The target was the bacterial phosphocarrier protein HPr.

Target sequence: MTQETLTIENKTGIHARPASIFVQTATKFKSKIQLQAKGKTIDAKSILMIMSMGLVKGTEVTIIADGPDEAEAVKALKDLIDSKFGEE

Starting nanobody, numbered sequentially along the chain: EVQLLESGGGLVQPGGSLRLSCAASGFTIRDSNMSWVRQAPGKGPEWVSGIIRGSSKPYYARSVKGRFTISRDNSKNTLYLQMNSLRAEDTAVYYCAREPTFSDEKEPRSFGDYRGQGTLVTVSS

Folding the sequences together gives this model.
């Protein structure tokens, strides 16, 4: 099990576009992937659950991956969040 | 056997309205996370709207918020998408989908994992 804690820096937060990019990336991996924020833990491969979290700028999120490709999964998703999905 | 049967698509002028239906069998819509996803010709799938099991709060992509309304009728085990103020950019095949509620770690999945053949919406003058 591998995890990383990051802060959402996107100006507009995680709306449907960045959420879609996140999910499409997450679903490429075999590991179970969870996203933890605001005292909740949700399936990171579910765009509906991500949208329900209300991830605004400044929100602290933890990516949790458990499986054969967990390290690669966390790195890929961390890189997306760090790059702000190509947004401001 | 899980089945999702989309209907209600058609040809409509810009500014028009359509109501899409998704009849479900083999599972209960009330107890499921449900979404509408659309795919325009030559483009990848685009998530449109969703509703979480046990909740009345709907969620929408910014491109459709204020124009589309998702709802369900639990007595008919059916999901709906009311589409108003339609635009040419809304032209797509629309699919309803059950969001995964359990994972067995076998295969990567995407939000474009649809269960029916979809229903075509064409917005054109």

All structures and effects on binding described here were computed by a prediction model, not measured in a laboratory.

## Mutant 1: Tyr59Gln

The binder's Tyr59, in CDR2, lay against target Leu48, Met51 and Ser52. With Tyr59Gln in place, predicted binding fell below that of the starting design. Gln59 reached only Leu48. Elsewhere, the backbone of binder Pro45 gained a hydrogen bond to target Gln24, while binder Pro108 left target Thr27. A flexible, polar side chain probably covered this largely hydrophobic patch less well than a ring.

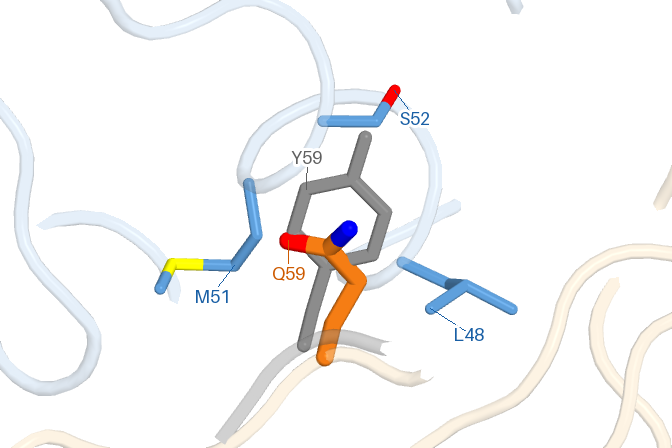
Tyr59Gln, with the old side chain in gray, the new one in orange, and target Leu48, Met51 and Ser52 in blue. Only one of the repeated predictions is pictured each time, with dashes for its possible hydrogen bonds; a bond that most other predictions lack is treated as absent in the text.

## Mutant 2: Gly50Arg

Gly50, also in CDR2, only grazed target Leu48. When Gly50Arg was made, binding was predicted to be far poorer. No reliable complex emerged, which suggested that a long, charged side chain could not fit beside the leucine.

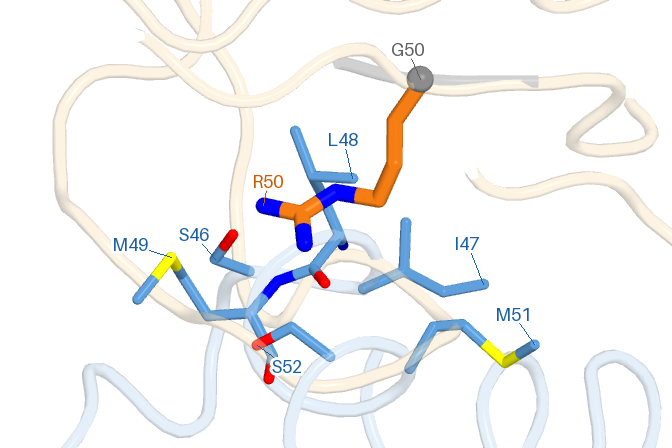
Gly50Arg overlaid on the earlier pose, with target residues Ser46 to Met49, Met51 and Ser52.

## Mutant 3: Gly50Ile

This swap put a branched hydrophobic residue at the same spot by target Leu48. Due to Gly50Ile, the modelled interaction was severely undermined. The binder could not be placed with confidence, so size seemed a likelier problem than charge.

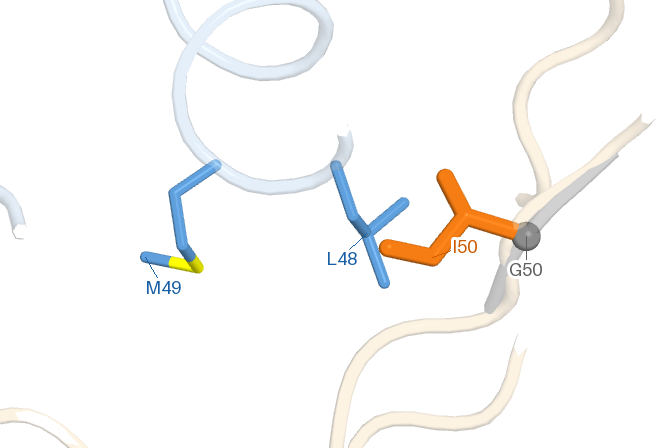
Gly50Ile overlaid on the earlier pose, with target Leu48 and Met49.

## Mutant 4: Glu99Thr

In CDR3, Glu99 hydrogen-bonded to target Ser46 and rested against Leu48. With Glu99Thr in place, predicted binding fell sharply. The model found no dependable pose. Threonine was probably too short to replace the carboxylate's hydrogen bond.

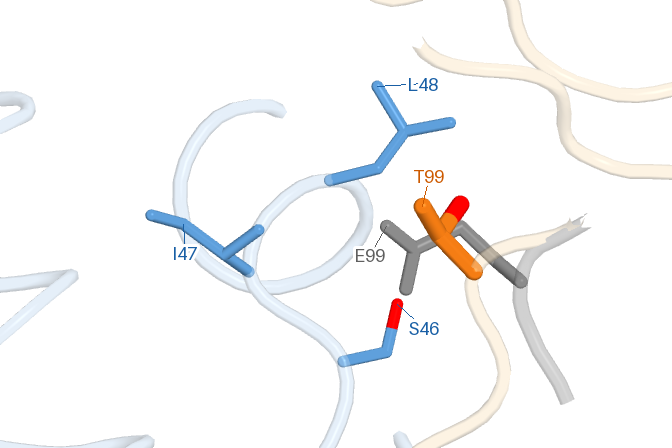
Glu99Thr overlaid on the earlier pose, with target Ser46, Ile47 and Leu48.

## Mutant 5: Phe111Gln

The ring of Phe111, in CDR3, nestled among the target's helical residues Ser20, Val23, Gln24 and Ile47. Once Phe111Gln was made, binding was expected to be poorer. Gln111 held no stable contact, and binder Trp47, Arg62 and Pro108 lost target Ala16, His15 and Thr27, respectively. The ring appeared to help seat the wider interface.

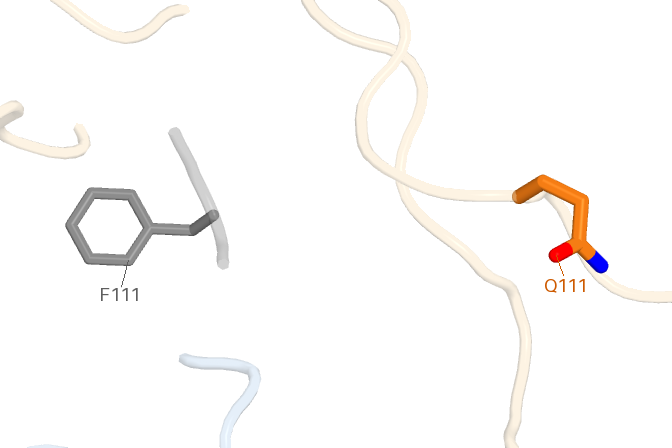
Phe111Gln, with the old binder overlaid on the new pose and no target residue near enough to draw.

## Mutant 6: Gly50Trp

Here a large aromatic residue replaced the binder glycine next to target Leu48. Due to Gly50Trp, the computed interaction was greatly weakened. No trustworthy pose was obtained, again consistent with a lack of room.

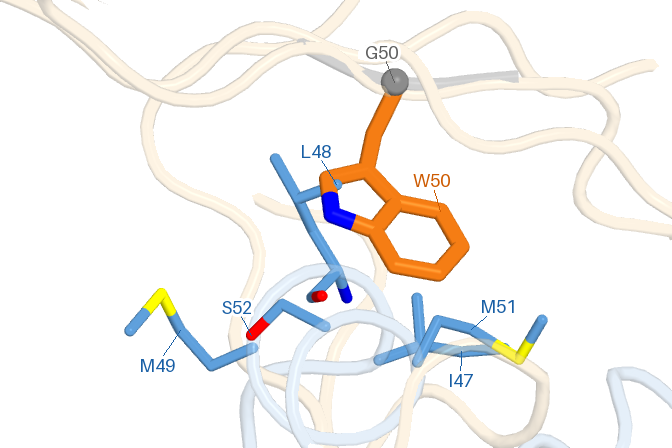
Gly50Trp overlaid on the earlier pose, with target Ile47, Leu48, Met49, Met51 and Ser52.

## Mutant 7: Ile52Leu

Ile52, in CDR2, touched target Leu48 and Met49. With Ile52Leu in place, predicted binding rose, and this mutant replaced the start as the best design so far. Leu52 touched only Leu48, and binder Glu99 stopped packing against that residue. Moving the side chain's branch point may have eased the fit, but the contacts did not explain the gain.

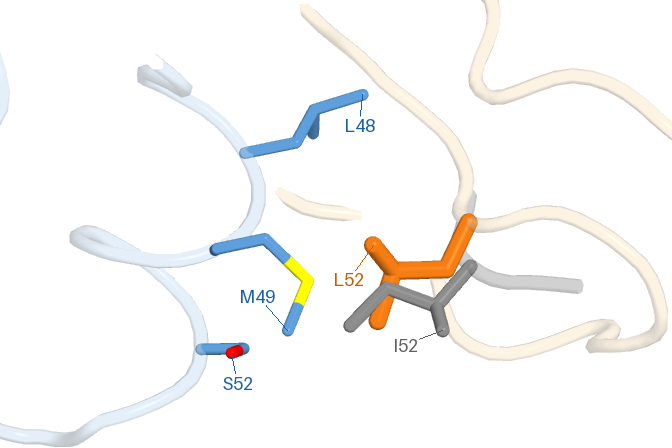
Ile52Leu beside target Leu48, Met49 and Ser52.

## Mutant 8: Gly112Phe

Gly112, in CDR3, had no lasting contact with the target. When Gly112Phe was added to the Leu52 design, binding was predicted to be poorer. Phe112 found no partner either, although binder Glu99 returned to target Leu48. The cause was unclear, though the loop may have needed glycine's flexibility.

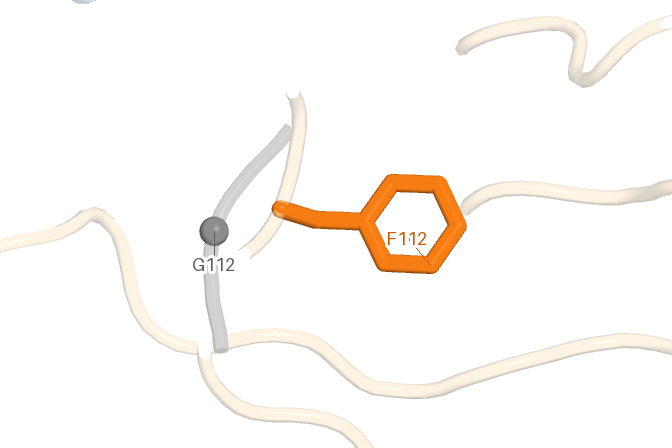
Gly112Phe, with no target residue near enough to draw.

## Mutant 9: Ser110Pro

Ser110, in CDR3, sat against target Gln24. Due to Ser110Pro, the modelled interaction was reinforced, and the swap was carried forward with Ile52Leu. Pro110 kept the Gln24 contact, while binder Trp47 lost target Met51 and binder Arg62 lost target His15. Proline may have stiffened the loop in a shape that suited the neighboring Phe111.

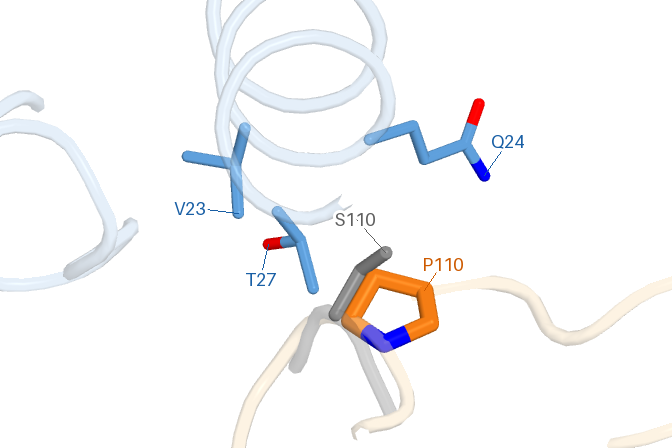
Ser110Pro beside target Val23, Gln24 and Thr27.

## Mutant 10: Tyr59Ala

This swap removed the binder ring that covered target Leu48, Met51 and Ser52. With Tyr59Ala in place, predicted binding dropped below the best design so far. Ala59 merely brushed Met51. Binder Trp47 gained target Leu48 and binder Arg62 regained target His15, but these apparently could not make up for the missing ring.

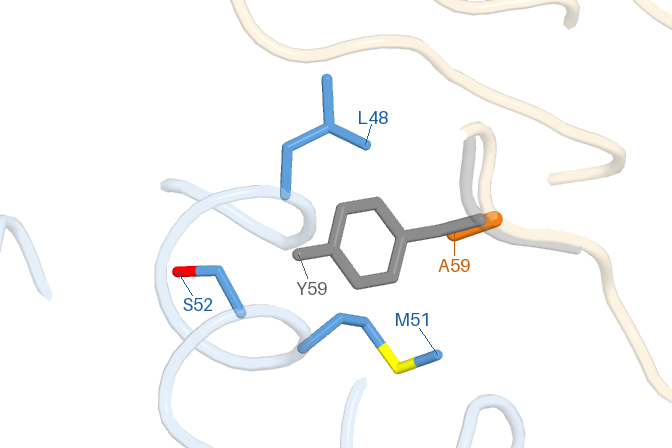
Tyr59Ala beside target Leu48, Met51 and Ser52.

## Mutant 11: Arg53Gly

Arg53, in CDR2, made no consistent contact with the target. Once Arg53Gly was made, binding was expected to be better, and the best design so far became Ile52Leu + Ser110Pro + Arg53Gly. Gly53 also stayed clear of the target, but binder Glu99 gained a hydrogen bond to the backbone of target Leu48. The benefit was probably indirect, perhaps from a more pliable CDR2 letting the binder settle.

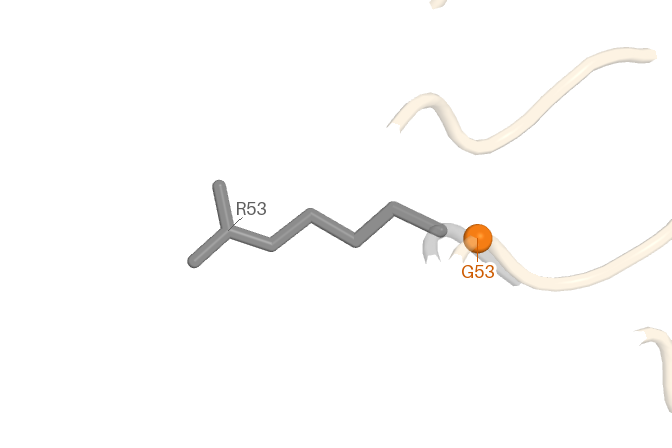
Arg53Gly, with no target residue close enough to show.

## Mutant 12: Arg109Lys

Arg109, in CDR3, made only glancing contact with target Thr27. Due to Arg109Lys, the computed interaction was undermined. Lys109 kept both the positive charge and that faint touch, so the contacts offered no explanation.

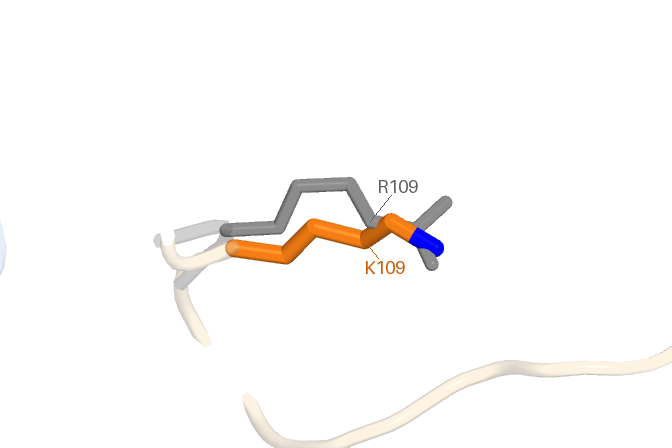
Arg109Lys, with no target residue close enough to show.

## Mutant 13: Asn33His

Asn33, in CDR1, leaned on target Leu48. With Asn33His in place, predicted binding fell. His33 met target Met49 instead, while binder Arg62 picked up target His15 and binder Pro110 lost a contact it had by then made with target Thr27. The bulkier ring may have fitted poorly beside Leu48 and nudged the binder aside.

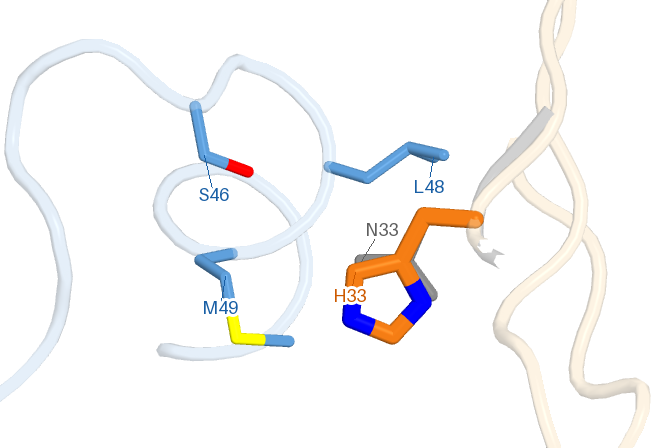
Asn33His beside target Ser46, Leu48 and Met49.

## Mutant 14: Phe111Gln in a new background

The swap was repeated on the best design so far, where binder Phe111 still contacted target Ser20, Val23, Gln24 and Ile47. When Phe111Gln was made here, binding was predicted to be far poorer. This time no reliable complex formed, suggesting that the accumulated swaps had not lessened the need for the ring.

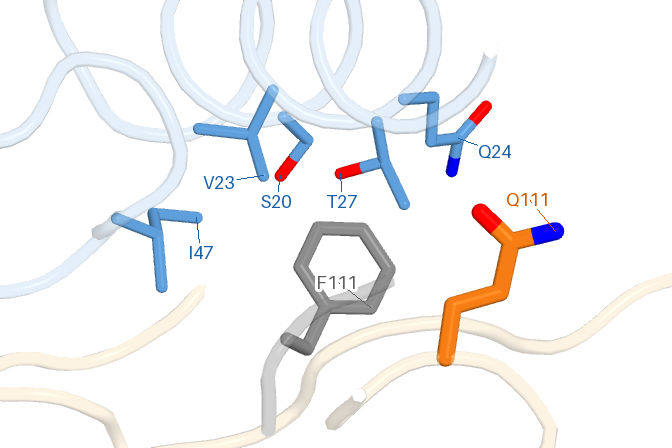
Phe111Gln overlaid on the earlier pose, with target Ser20, Val23, Gln24, Thr27 and Ile47.

## Mutant 15: Phe111Tyr

This swap added a hydroxyl to the same binder ring, amid target Ser20, Val23, Gln24 and Ile47. Phe111Tyr left the modelled interaction essentially undisturbed, and it was not carried forward. Tyr111 preserved the packing and added hydrogen bonds to target Gln24 and the backbone of Ser20. Those bonds may only have repaid the cost of removing water from the hydroxyl.

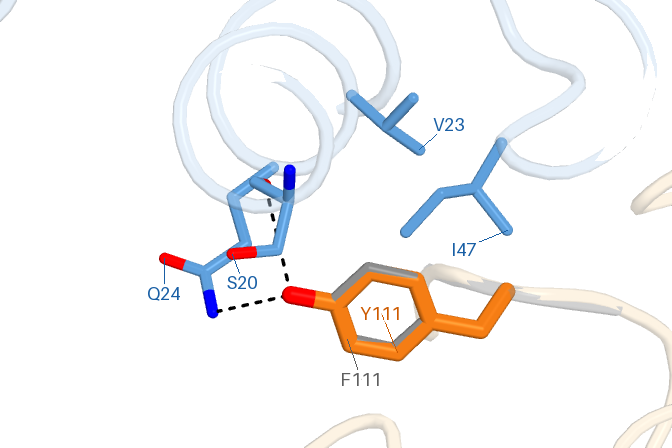
Phe111Tyr beside target Ser20, Val23, Gln24 and Ile47.

## Mutant 16: Ser35Trp

Ser35, in CDR1, just reached target Leu48. With Ser35Trp in place, predicted binding fell steeply. The model could not settle on a pose. As at binder position 50, the light contact probably marked a tight space with no room for a large ring.

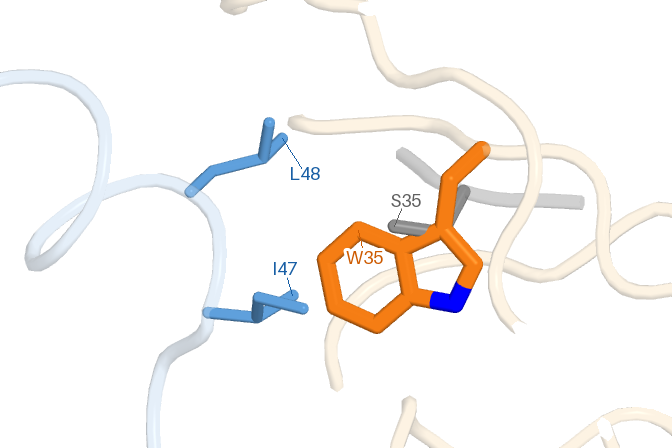
Ser35Trp overlaid on the earlier pose, with target Ile47 and Leu48.

## Mutant 17: Pro108Tyr

Pro108, in CDR3, rested on target Thr27. Once Pro108Tyr was made, binding was expected to be poorer. Tyr108 had no stable contact, and binder Pro110 also came away from Thr27. The proline at 108 probably shaped the loop so that both positions could reach it.

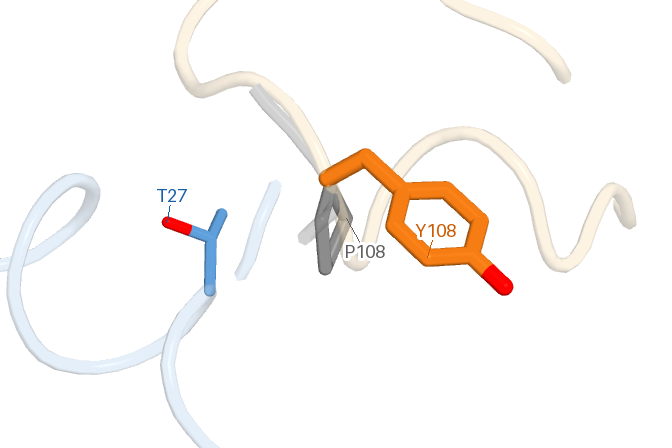
Pro108Tyr, shown with target Thr27.

## Mutant 18: Tyr59Phe

This swap took only the hydroxyl off the binder ring lying over target Leu48, Met51 and Ser52. After Tyr59Phe, the computed interaction was about as strong as before, and tyrosine was retained. Phe59 made the same contacts. Taken with the glutamine and alanine mutants, this suggested that the ring mattered and the hydroxyl added little.

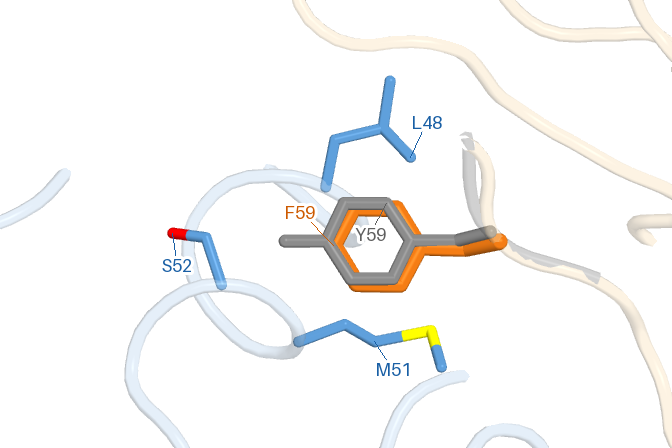
Tyr59Phe beside target Leu48, Met51 and Ser52.

## Mutant 19: Gly50Leu

Leucine replaced the binder glycine that skimmed target Leu48. With Gly50Leu in place, predicted binding fell far below the best design so far. No convincing pose was found, as with arginine, isoleucine and tryptophan. Added bulk was the likely common cause.

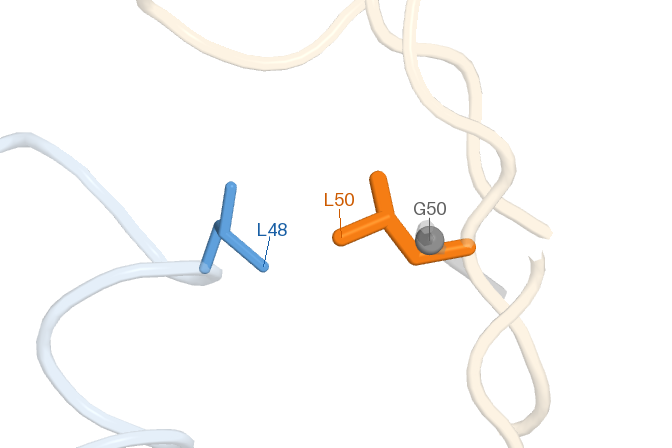
Gly50Leu overlaid on the earlier pose, with target Leu48.

## The resulting design

The best design overall carried Ile52Leu + Arg53Gly + Ser110Pro. It had a confidently modelled interface and was predicted to bind far better than the start.

Final sequence: EVQLLESGGGLVQPGGSLRLSCAASGFTIRDSNMSWVRQAPGKGPEWVSGILGGSSKPYYARSVKGRFTISRDNSKNTLYLQMNSLRAEDTAVYYCAREPTFSDEKEPRPFGDYRGQGTLVTVSS

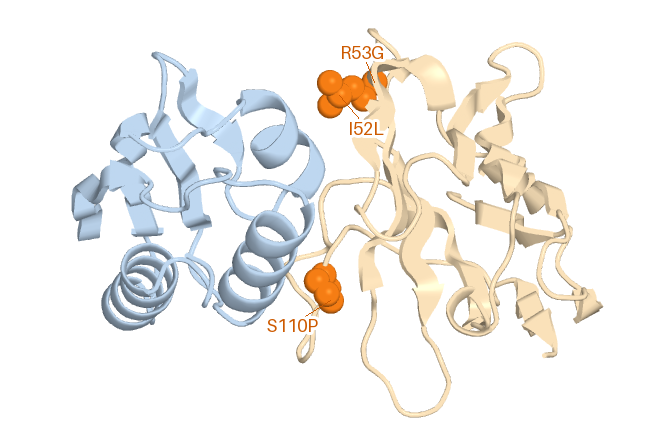
The whole final complex, with the target in pale blue, the binder in pale orange, and Ile52Leu + Arg53Gly + Ser110Pro as orange spheres.

## What HPr wanted from a binder

The predictions favored a close fit around target Leu48, supplied by binder Asn33, Leu52 and an aromatic ring at 59, either tyrosine or phenylalanine, that also covered target Met51 and Ser52. Binder Glu99 appeared to be the polar anchor, hydrogen-bonding in the final model to target Ser46 and the backbone of Ile47 and Leu48.

They also favored phenylalanine or tyrosine at binder position 111, against target Ser20, Val23, Gln24 and Ile47, with binder prolines at 108 and 110 meeting target Thr27. In the framework, Trp47 lay against target Ala16 and Ile47, and the Pro45 backbone bonded to target Gln24, though neither position was varied. Among binder positions with little or no contact, Gly53, Arg109 and Gly112 were preferred to the alternatives tried.

The swaps to avoid, by these predictions, were those that added bulk at binder positions 35 or 50, replaced Glu99 with the shorter threonine, or removed the ring at 59 or 111.